Substitutions in a nanobody designed against an Oscillospiraceae receiver domain

A tyrosine on one of the target's helices lies at the centre of the binding site, ringed by side chains of the starting nanobody. The target is a cyclic-phosphate processing Receiver domain-containing protein from Oscillospiraceae, possibly a single domain of it. All structures and binding effects described here are inferred by computation, not observed in experiments.

Target sequence: MKLFLDDIRNEPSGYVLVRSFEDCIFELGTKDYDTVSLDYSLGERFTGLDVLKWMVRNNKFPKSLNIHSTHSYGRSEMAYYIHTHFPKGYLFTMGAAK

Starting design, a 120-residue nanobody (VHH): QVQLQESGGGLVQAGGSLRLSCAASGSDFEIVAMGWYRQAPGKQRELLASIDDDDITIYADSVKDRFTISRDNAKNTVYLQINSLKPEDTAVYYCNSLVLGENNLAAFYWGQGTQVTVSS

The predicted pose of the binder on its target:
Amino acid sequence: MKLFLDDIRNEPSGYVLVRSFEDCIFELGTKDYDTVSLDYSLGERFTGLDVLKWMVRNNKFPKSLNIHSTHSYGRSEMAYYIHTHFPKGYLFTMGAAK
Amino acid sequence: QVQLQESGGGLVQAGGSLRLSCAASGSDFEIVAMGWYRQAPGKQRELLASIDDDDITIYADSVKDRFTISRDNAKNTVYLQINSLKPEDTAVYYCNSLVLGENNLAAFYWGQGTQVTVSS
């Protein structure tokens, strides 16, 4: 299954859409997603970075992770968070979700 | 590939300052961000600061009042100004770059490190 988190944009074909932090972590905690694509800005106090923090706290890492945010600060902060806190050698992409 | 070369480390007395430099070279890569880490003996590497391609900076809380990251766009060089140095700042300082490769795969490259030693 593929999960797409974005508060404004619609999902690519084959993705389940969630529009908030809370809905995203509910889906991640209750279903088996092998592909996840995250935006940074969610129009609330939580961001895509908070989803990454949830993944670390819960030891749940998708096989394929993408950051589709065009927000320069947010995507860099998320990338460095993954590099610092995710399992060693974890691969991810930054760009449009496929 | 991106190659990174740090310079500017050394021995300094407490209260002193150093300016670290990191020059990036290579071909066929887009550098998205550059950053500085440090690693003290027996500790894990910690992110200190980063600067992205829009010159937006991020600082670790532990250093945000004493350290400043900057960039010279013409030369793909980043600097770390480290002020009011304390013996606790003694570490190897590493430069890091975030680049996008084929298929938008994120990749991180490291320099060899430069030693900073702060004496009392």

Residues are numbered sequentially along each chain, not by an antibody convention. The central tyrosine is target Tyr80, which meets the binder's framework and all three complementarity-determining regions (CDRs). The binder's CDR2 covers the helical stretch from target Ser72 to Glu77, while CDR3 reaches target His83 and runs alongside the loop carrying Phe92 and Met94. Each step makes one substitution in the working design, meaning the best binder so far, and is compared with it.

Step 1 puts asparagine in place of Leu98 in CDR3, and this form of the binder is predicted to grip the target far less tightly. The leucine rests against target Tyr80 and Met94, and a polar amide is probably a poor partner for their ring and thioether surfaces. The variant yields no reliable model of the complex, so its contacts are unknown and the explanation is tentative. Leu98 stays.

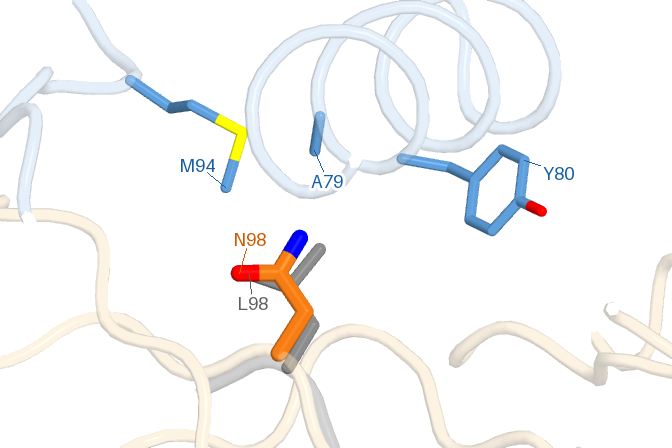
Asparagine (orange) in place of binder Leu98 (gray), with target Ala79, Tyr80 and Met94 in blue. The close-ups each come from a single predicted structure, whose polar contacts are dashed; the text follows the consensus of the predictions, so the two can differ.

With asparagine in place of Phe108 in CDR3, the step 2 variant should bind far less tightly than the working design. The phenyl ring nestles among target Ala79, Tyr80, His83 and Phe92, whereas asparagine only grazes the first three. The binder shifts: its Leu47 moves from target Tyr80 to Tyr73, its Arg45 meets Tyr80 as Ala33 leaves it, and its Tyr37 trades a hydrogen bond to target Thr84 for one to the backbone of Ser76. The ring appears to help hold the binder in position, and it is retained.

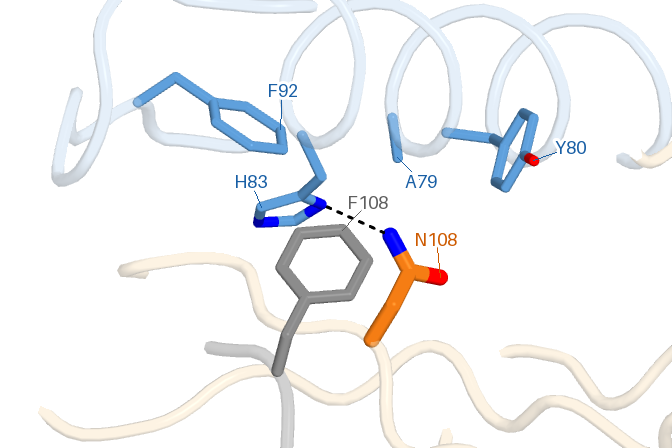
Asparagine in place of binder Phe108, with target Ala79, Tyr80, His83 and Phe92.

Step 3 introduces arginine in place of Ala107 in CDR3, and in silico the affinity improves over that of the working design. Neither side chain makes a lasting contact with the target, so the contacts do not explain the gain. Arg107 is carried forward.

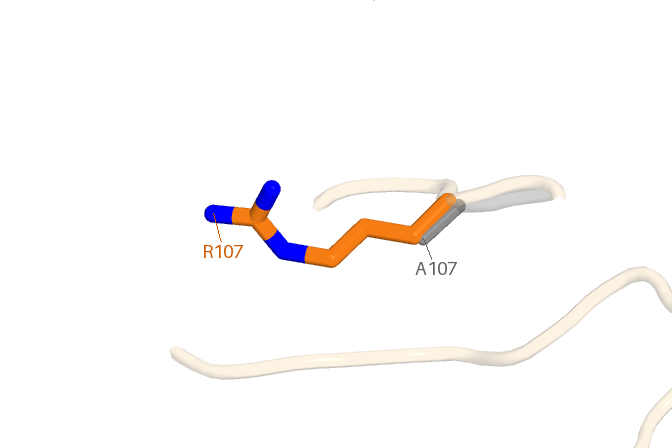
Arginine in place of binder Ala107, with no target residue near enough to be drawn.

The step 4 mutant, with serine in place of Asn96 in CDR3, is expected to bind less avidly than the working design. The asparagine hydrogen bonds to target Tyr80, but serine finds no stable partner, probably because it is too short. Packing also lapses between binder Leu98 and target Tyr80, and between binder Asn104 and target Met94. Asn96 is kept.

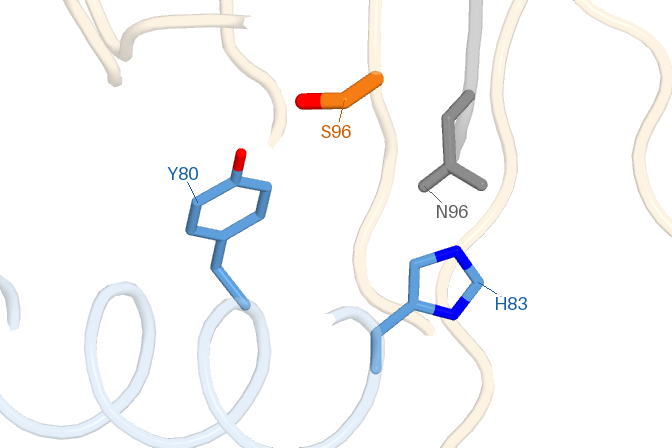
Serine in place of binder Asn96, with target Tyr80 and His83.

Serine in place of Phe108, in step 5, gives a form predicted to hold the target far less tightly. Of the four target residues that the ring touches, serine keeps only His83. The binder shifts, and its losses include the hydrogen bond from its Tyr37 to target Thr84 and the contact of its Ser50 with target Tyr80. Like asparagine, serine seems too small and polar to fill the space between helix and loop. The substitution is dropped.

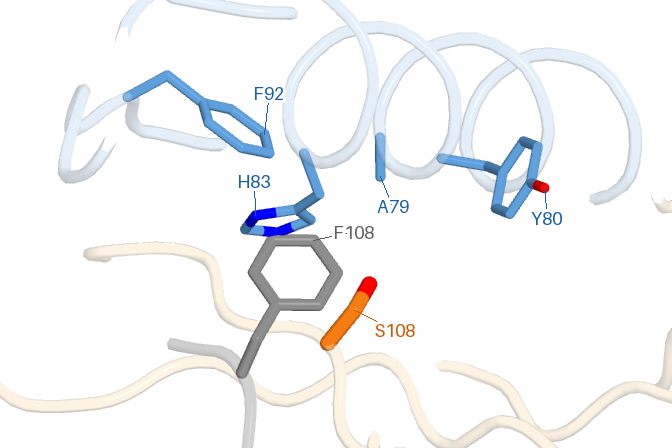
Serine in place of binder Phe108, with target Ala79, Tyr80, His83 and Phe92.

Step 6 sets valine in place of Ser50 in CDR2, and the variant should bind more tightly than the working design. Both residues lie against target Tyr80, but valine's methyl groups plausibly suit the aromatic ring better than a hydroxyl does. Binder Ile58 also gains a contact with target Ser76. Val50 joins Arg107 in the working design.

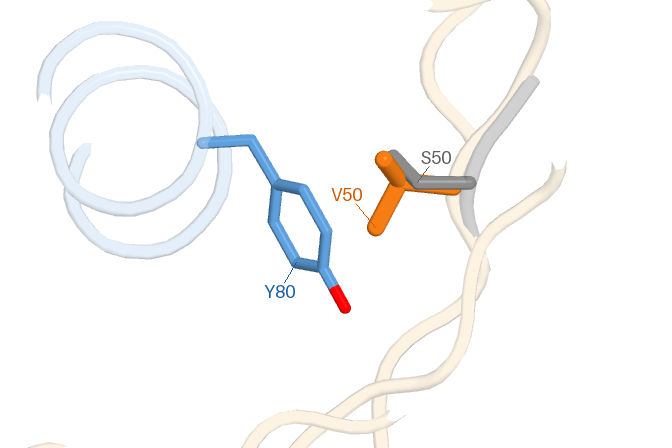
Valine in place of binder Ser50, with target Tyr80.

With tyrosine in place of Leu98 in step 7, computed affinity falls far below that of the working design. The new residue maintains neither of leucine's contacts, with target Tyr80 or Met94. Binder Val50 and Asn96 also lose their hold on Tyr80, and binder Tyr37 loses its hydrogen bond to target Thr84. Together with the asparagine result, this suggests a space suited to a medium-sized aliphatic side chain, with little tolerance for polarity or bulk. Leu98 remains.

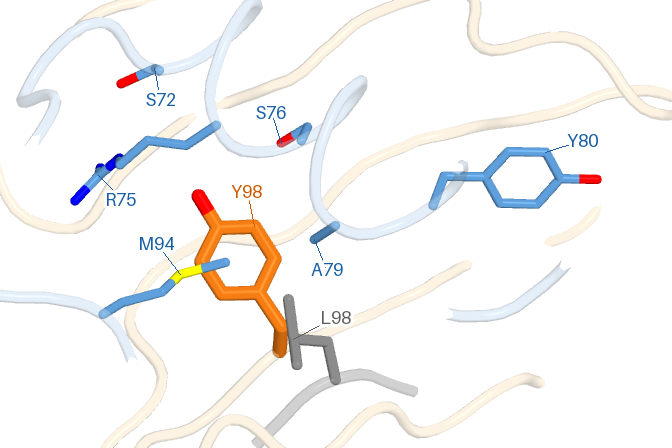
Tyrosine in place of binder Leu98, with target Ser72, Arg75, Ser76, Ala79, Tyr80 and Met94.

In step 8, the mutant with isoleucine in place of Phe108 is expected to bind far less avidly than the working design. Isoleucine still meets target Ala79 and His83 but misses Tyr80 and Phe92. Binder Leu47 and Ile58 part from target Tyr80 and Ser76, respectively, and a hydrogen bond that the working design makes from Asn96 to target His83 disappears. Hydrophobicity alone appears insufficient without the reach and flat face of a ring. Phe108 is kept.

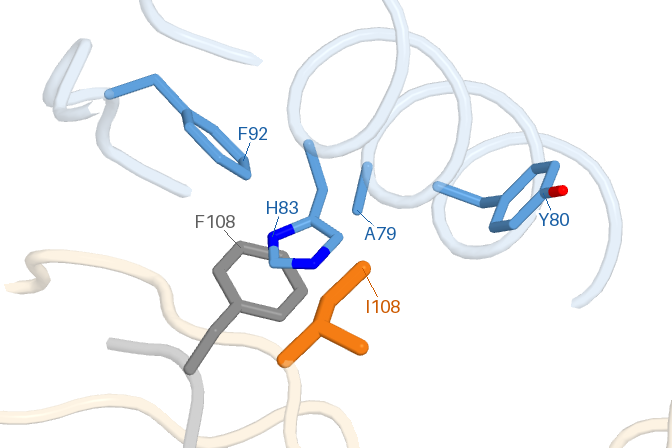
Isoleucine in place of binder Phe108, with target Ala79, Tyr80, His83 and Phe92.

Step 9 puts glycine in place of Asn104 in CDR3, and this form is modelled to grip the target about as tightly as the working design. Packing against target Met94 goes, but the hydrogen bond between the two residues' backbones survives. That bond needs no side chain, which may be why the loss costs so little. With no clear gain, Asn104 stays.

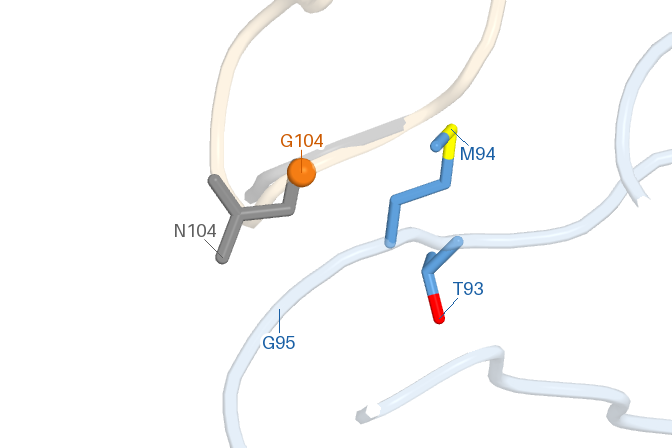
Glycine in place of binder Asn104, with target Thr93, Met94 and Gly95.

The step 10 variant, with tyrosine in place of Phe108, should bind far less tightly than the working design. The ring still lies against target Tyr80, His83 and Phe92, but packing on Ala79 gives way to a hydrogen bond with its backbone, and binder Asn96 loses its bond to target His83. These modest changes do not fully explain so large a decline. The hydroxyl may crowd a snug site, or cost more to strip of water than its new bond repays. The working design is unchanged.

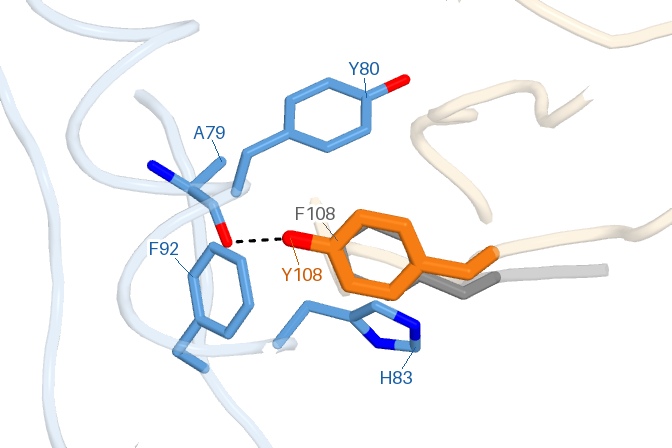
Tyrosine in place of binder Phe108, with target Ala79, Tyr80, His83 and Phe92.

Step 11 tests valine in place of Ala106 in CDR3, and in silico the affinity is roughly on par with that of the working design. Valine preserves the backbone hydrogen bond to target Phe92 and the packing against Phe92 and Met94, and it also reaches Thr93. Binder Leu98, however, loses touch with target Met94, so gain and loss may cancel. Ala106 is retained.

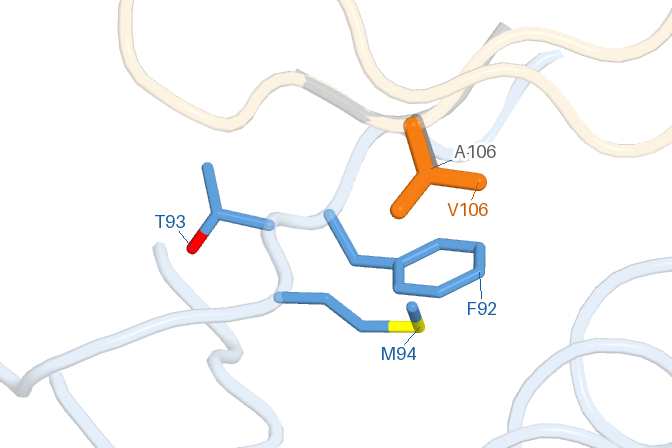
Valine in place of binder Ala106, with target Phe92, Thr93 and Met94.

With asparagine in place of Asp52 in CDR2, the step 12 mutant is predicted to bind more avidly than the working design. The aspartate only brushes target Ser72, Tyr73 and Ser76, whereas asparagine hydrogen bonds to both serines and to the backbone of Ser72. An amide can donate hydrogen bonds as well as accept them, which probably suits this polar patch better than a carboxylate. The gain comes despite the loss of a salt bridge between binder Asp53 and target Arg75. Asn52 is carried forward with Val50 and Arg107.

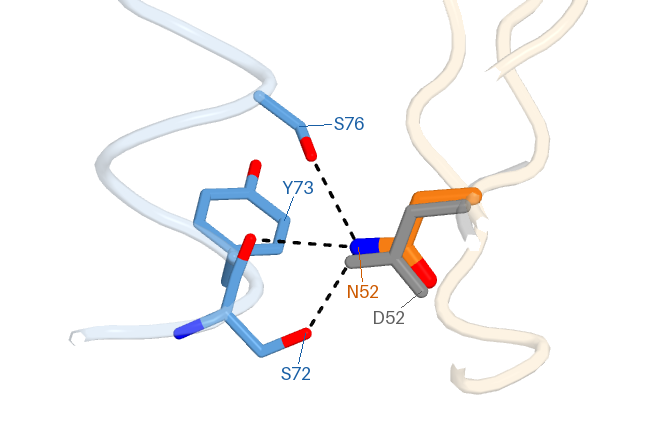
Asparagine in place of binder Asp52, with target Ser72, Tyr73 and Ser76.

Serine in place of Asn103 in CDR3, in step 13, gives a form expected to hold the target about as tightly as the working design. Asparagine makes only glancing contact with target Thr93, and serine does the same with Thr93 and Lys98. The position seems too peripheral for this exchange to matter, and Asn103 remains.

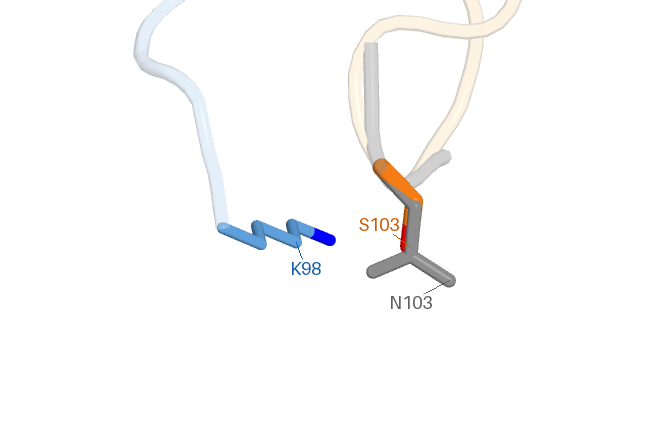
Serine in place of binder Asn103, with target Lys98.

Step 14 sets glutamate in place of Asp54 in CDR2, and the variant should bind about as well as the working design. The longer side chain still hydrogen bonds to target Ser72, although it no longer packs against it. Keeping both the bond and the charge may account for the even result. The substitution is not adopted.

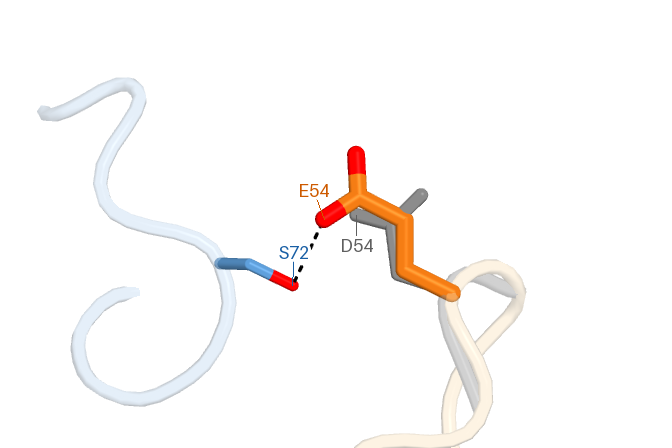
Glutamate in place of binder Asp54, with target Ser72.

With glutamate in place of Val32 in CDR1, computed affinity in step 15 is about level with that of the working design. Valine scarcely reaches target Arg75, while glutamate forms a salt bridge with it. Charged groups give up favorable interactions with water when they pair, which may offset the attraction here. Val32 stays.

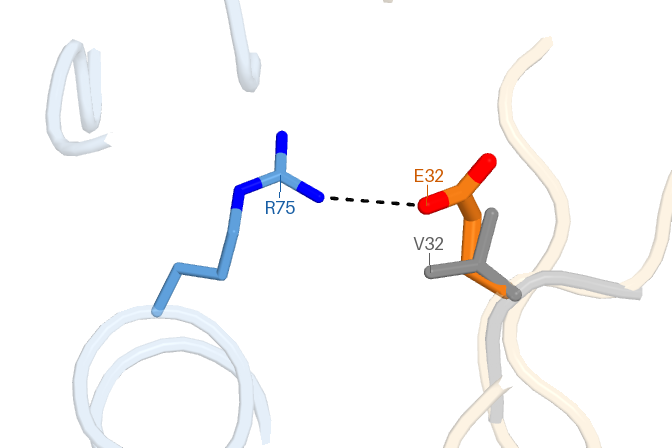
Glutamate in place of binder Val32, with target Arg75.

The step 16 mutant, with leucine in place of Asn52, is predicted to bind less avidly than the working design. Leucine rests against target Ser72 and Ser76 but cannot reproduce the amide's hydrogen bonds. Binder Asp54 also stops packing against Ser72, and target His83 switches its hydrogen bond from binder Asn96 to Trp110. Because leucine is broadly similar to asparagine in shape, the decline suggests that hydrogen bonding matters more here than filling space. Asn52 is kept.

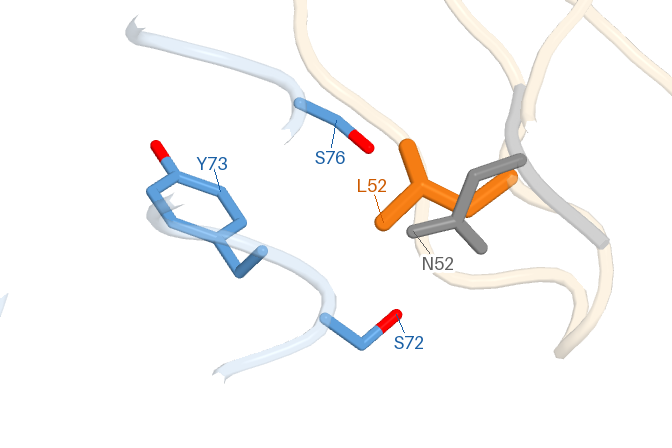
Leucine in place of binder Asn52, with target Ser72, Tyr73 and Ser76.

The best design overall carries valine in place of Ser50, asparagine in place of Asp52 and arginine in place of Ala107. It is predicted to bind far better than the starting design, and its interface is modelled with confidence.

Final design: QVQLQESGGGLVQAGGSLRLSCAASGSDFEIVAMGWYRQAPGKQRELLAVINDDDITIYADSVKDRFTISRDNAKNTVYLQINSLKPEDTAVYYCNSLVLGENNLARFYWGQGTQVTVSS

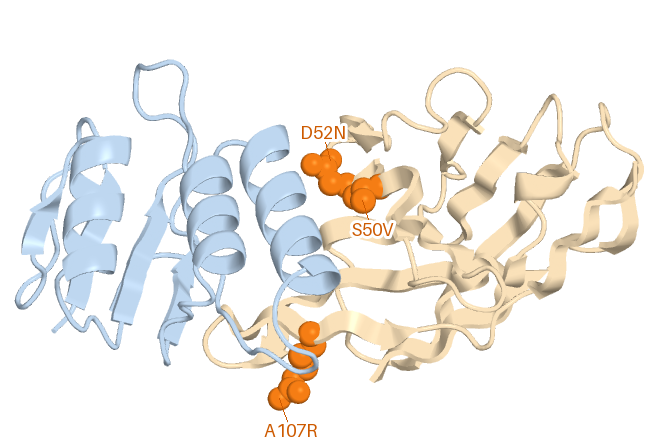
The whole final complex, with the target in pale blue, the binder in pale orange and the side chains that differ from the start as orange spheres.

The predictions favor a binder that encloses target Tyr80 in closely fitting, mostly nonpolar side chains. Binder position 108 does best with phenylalanine, which spans target Ala79, Tyr80, His83 and Phe92, and position 98 with leucine, which bridges Tyr80 and Met94. Valine is preferred to serine at binder position 50. Hydrogen bonds border this core, running from binder Asn96 to target Tyr80 and His83, from binder Tyr37 to target Thr84, and from binder Asn52 to target Ser72 and Ser76. Along the target loop, binder positions 104 and 106 pair with Met94 and Phe92 through the backbone and tolerate the substitutions tried. Arginine is favored over alanine at binder position 107, for reasons the contacts do not reveal.

The predictions weigh most heavily against disturbing the core, whether by a small polar residue, isoleucine or even tyrosine at binder position 108, or by asparagine or tyrosine at 98. They also disfavor shortening Asn96 to serine, and either aspartate or leucine at 52. At the rim, a new salt bridge to target Arg75 or a conservative polar exchange brings no clear computed benefit. The favored design keeps the fit around target Tyr80 intact and offers a neutral amide to the target's two nearby serines.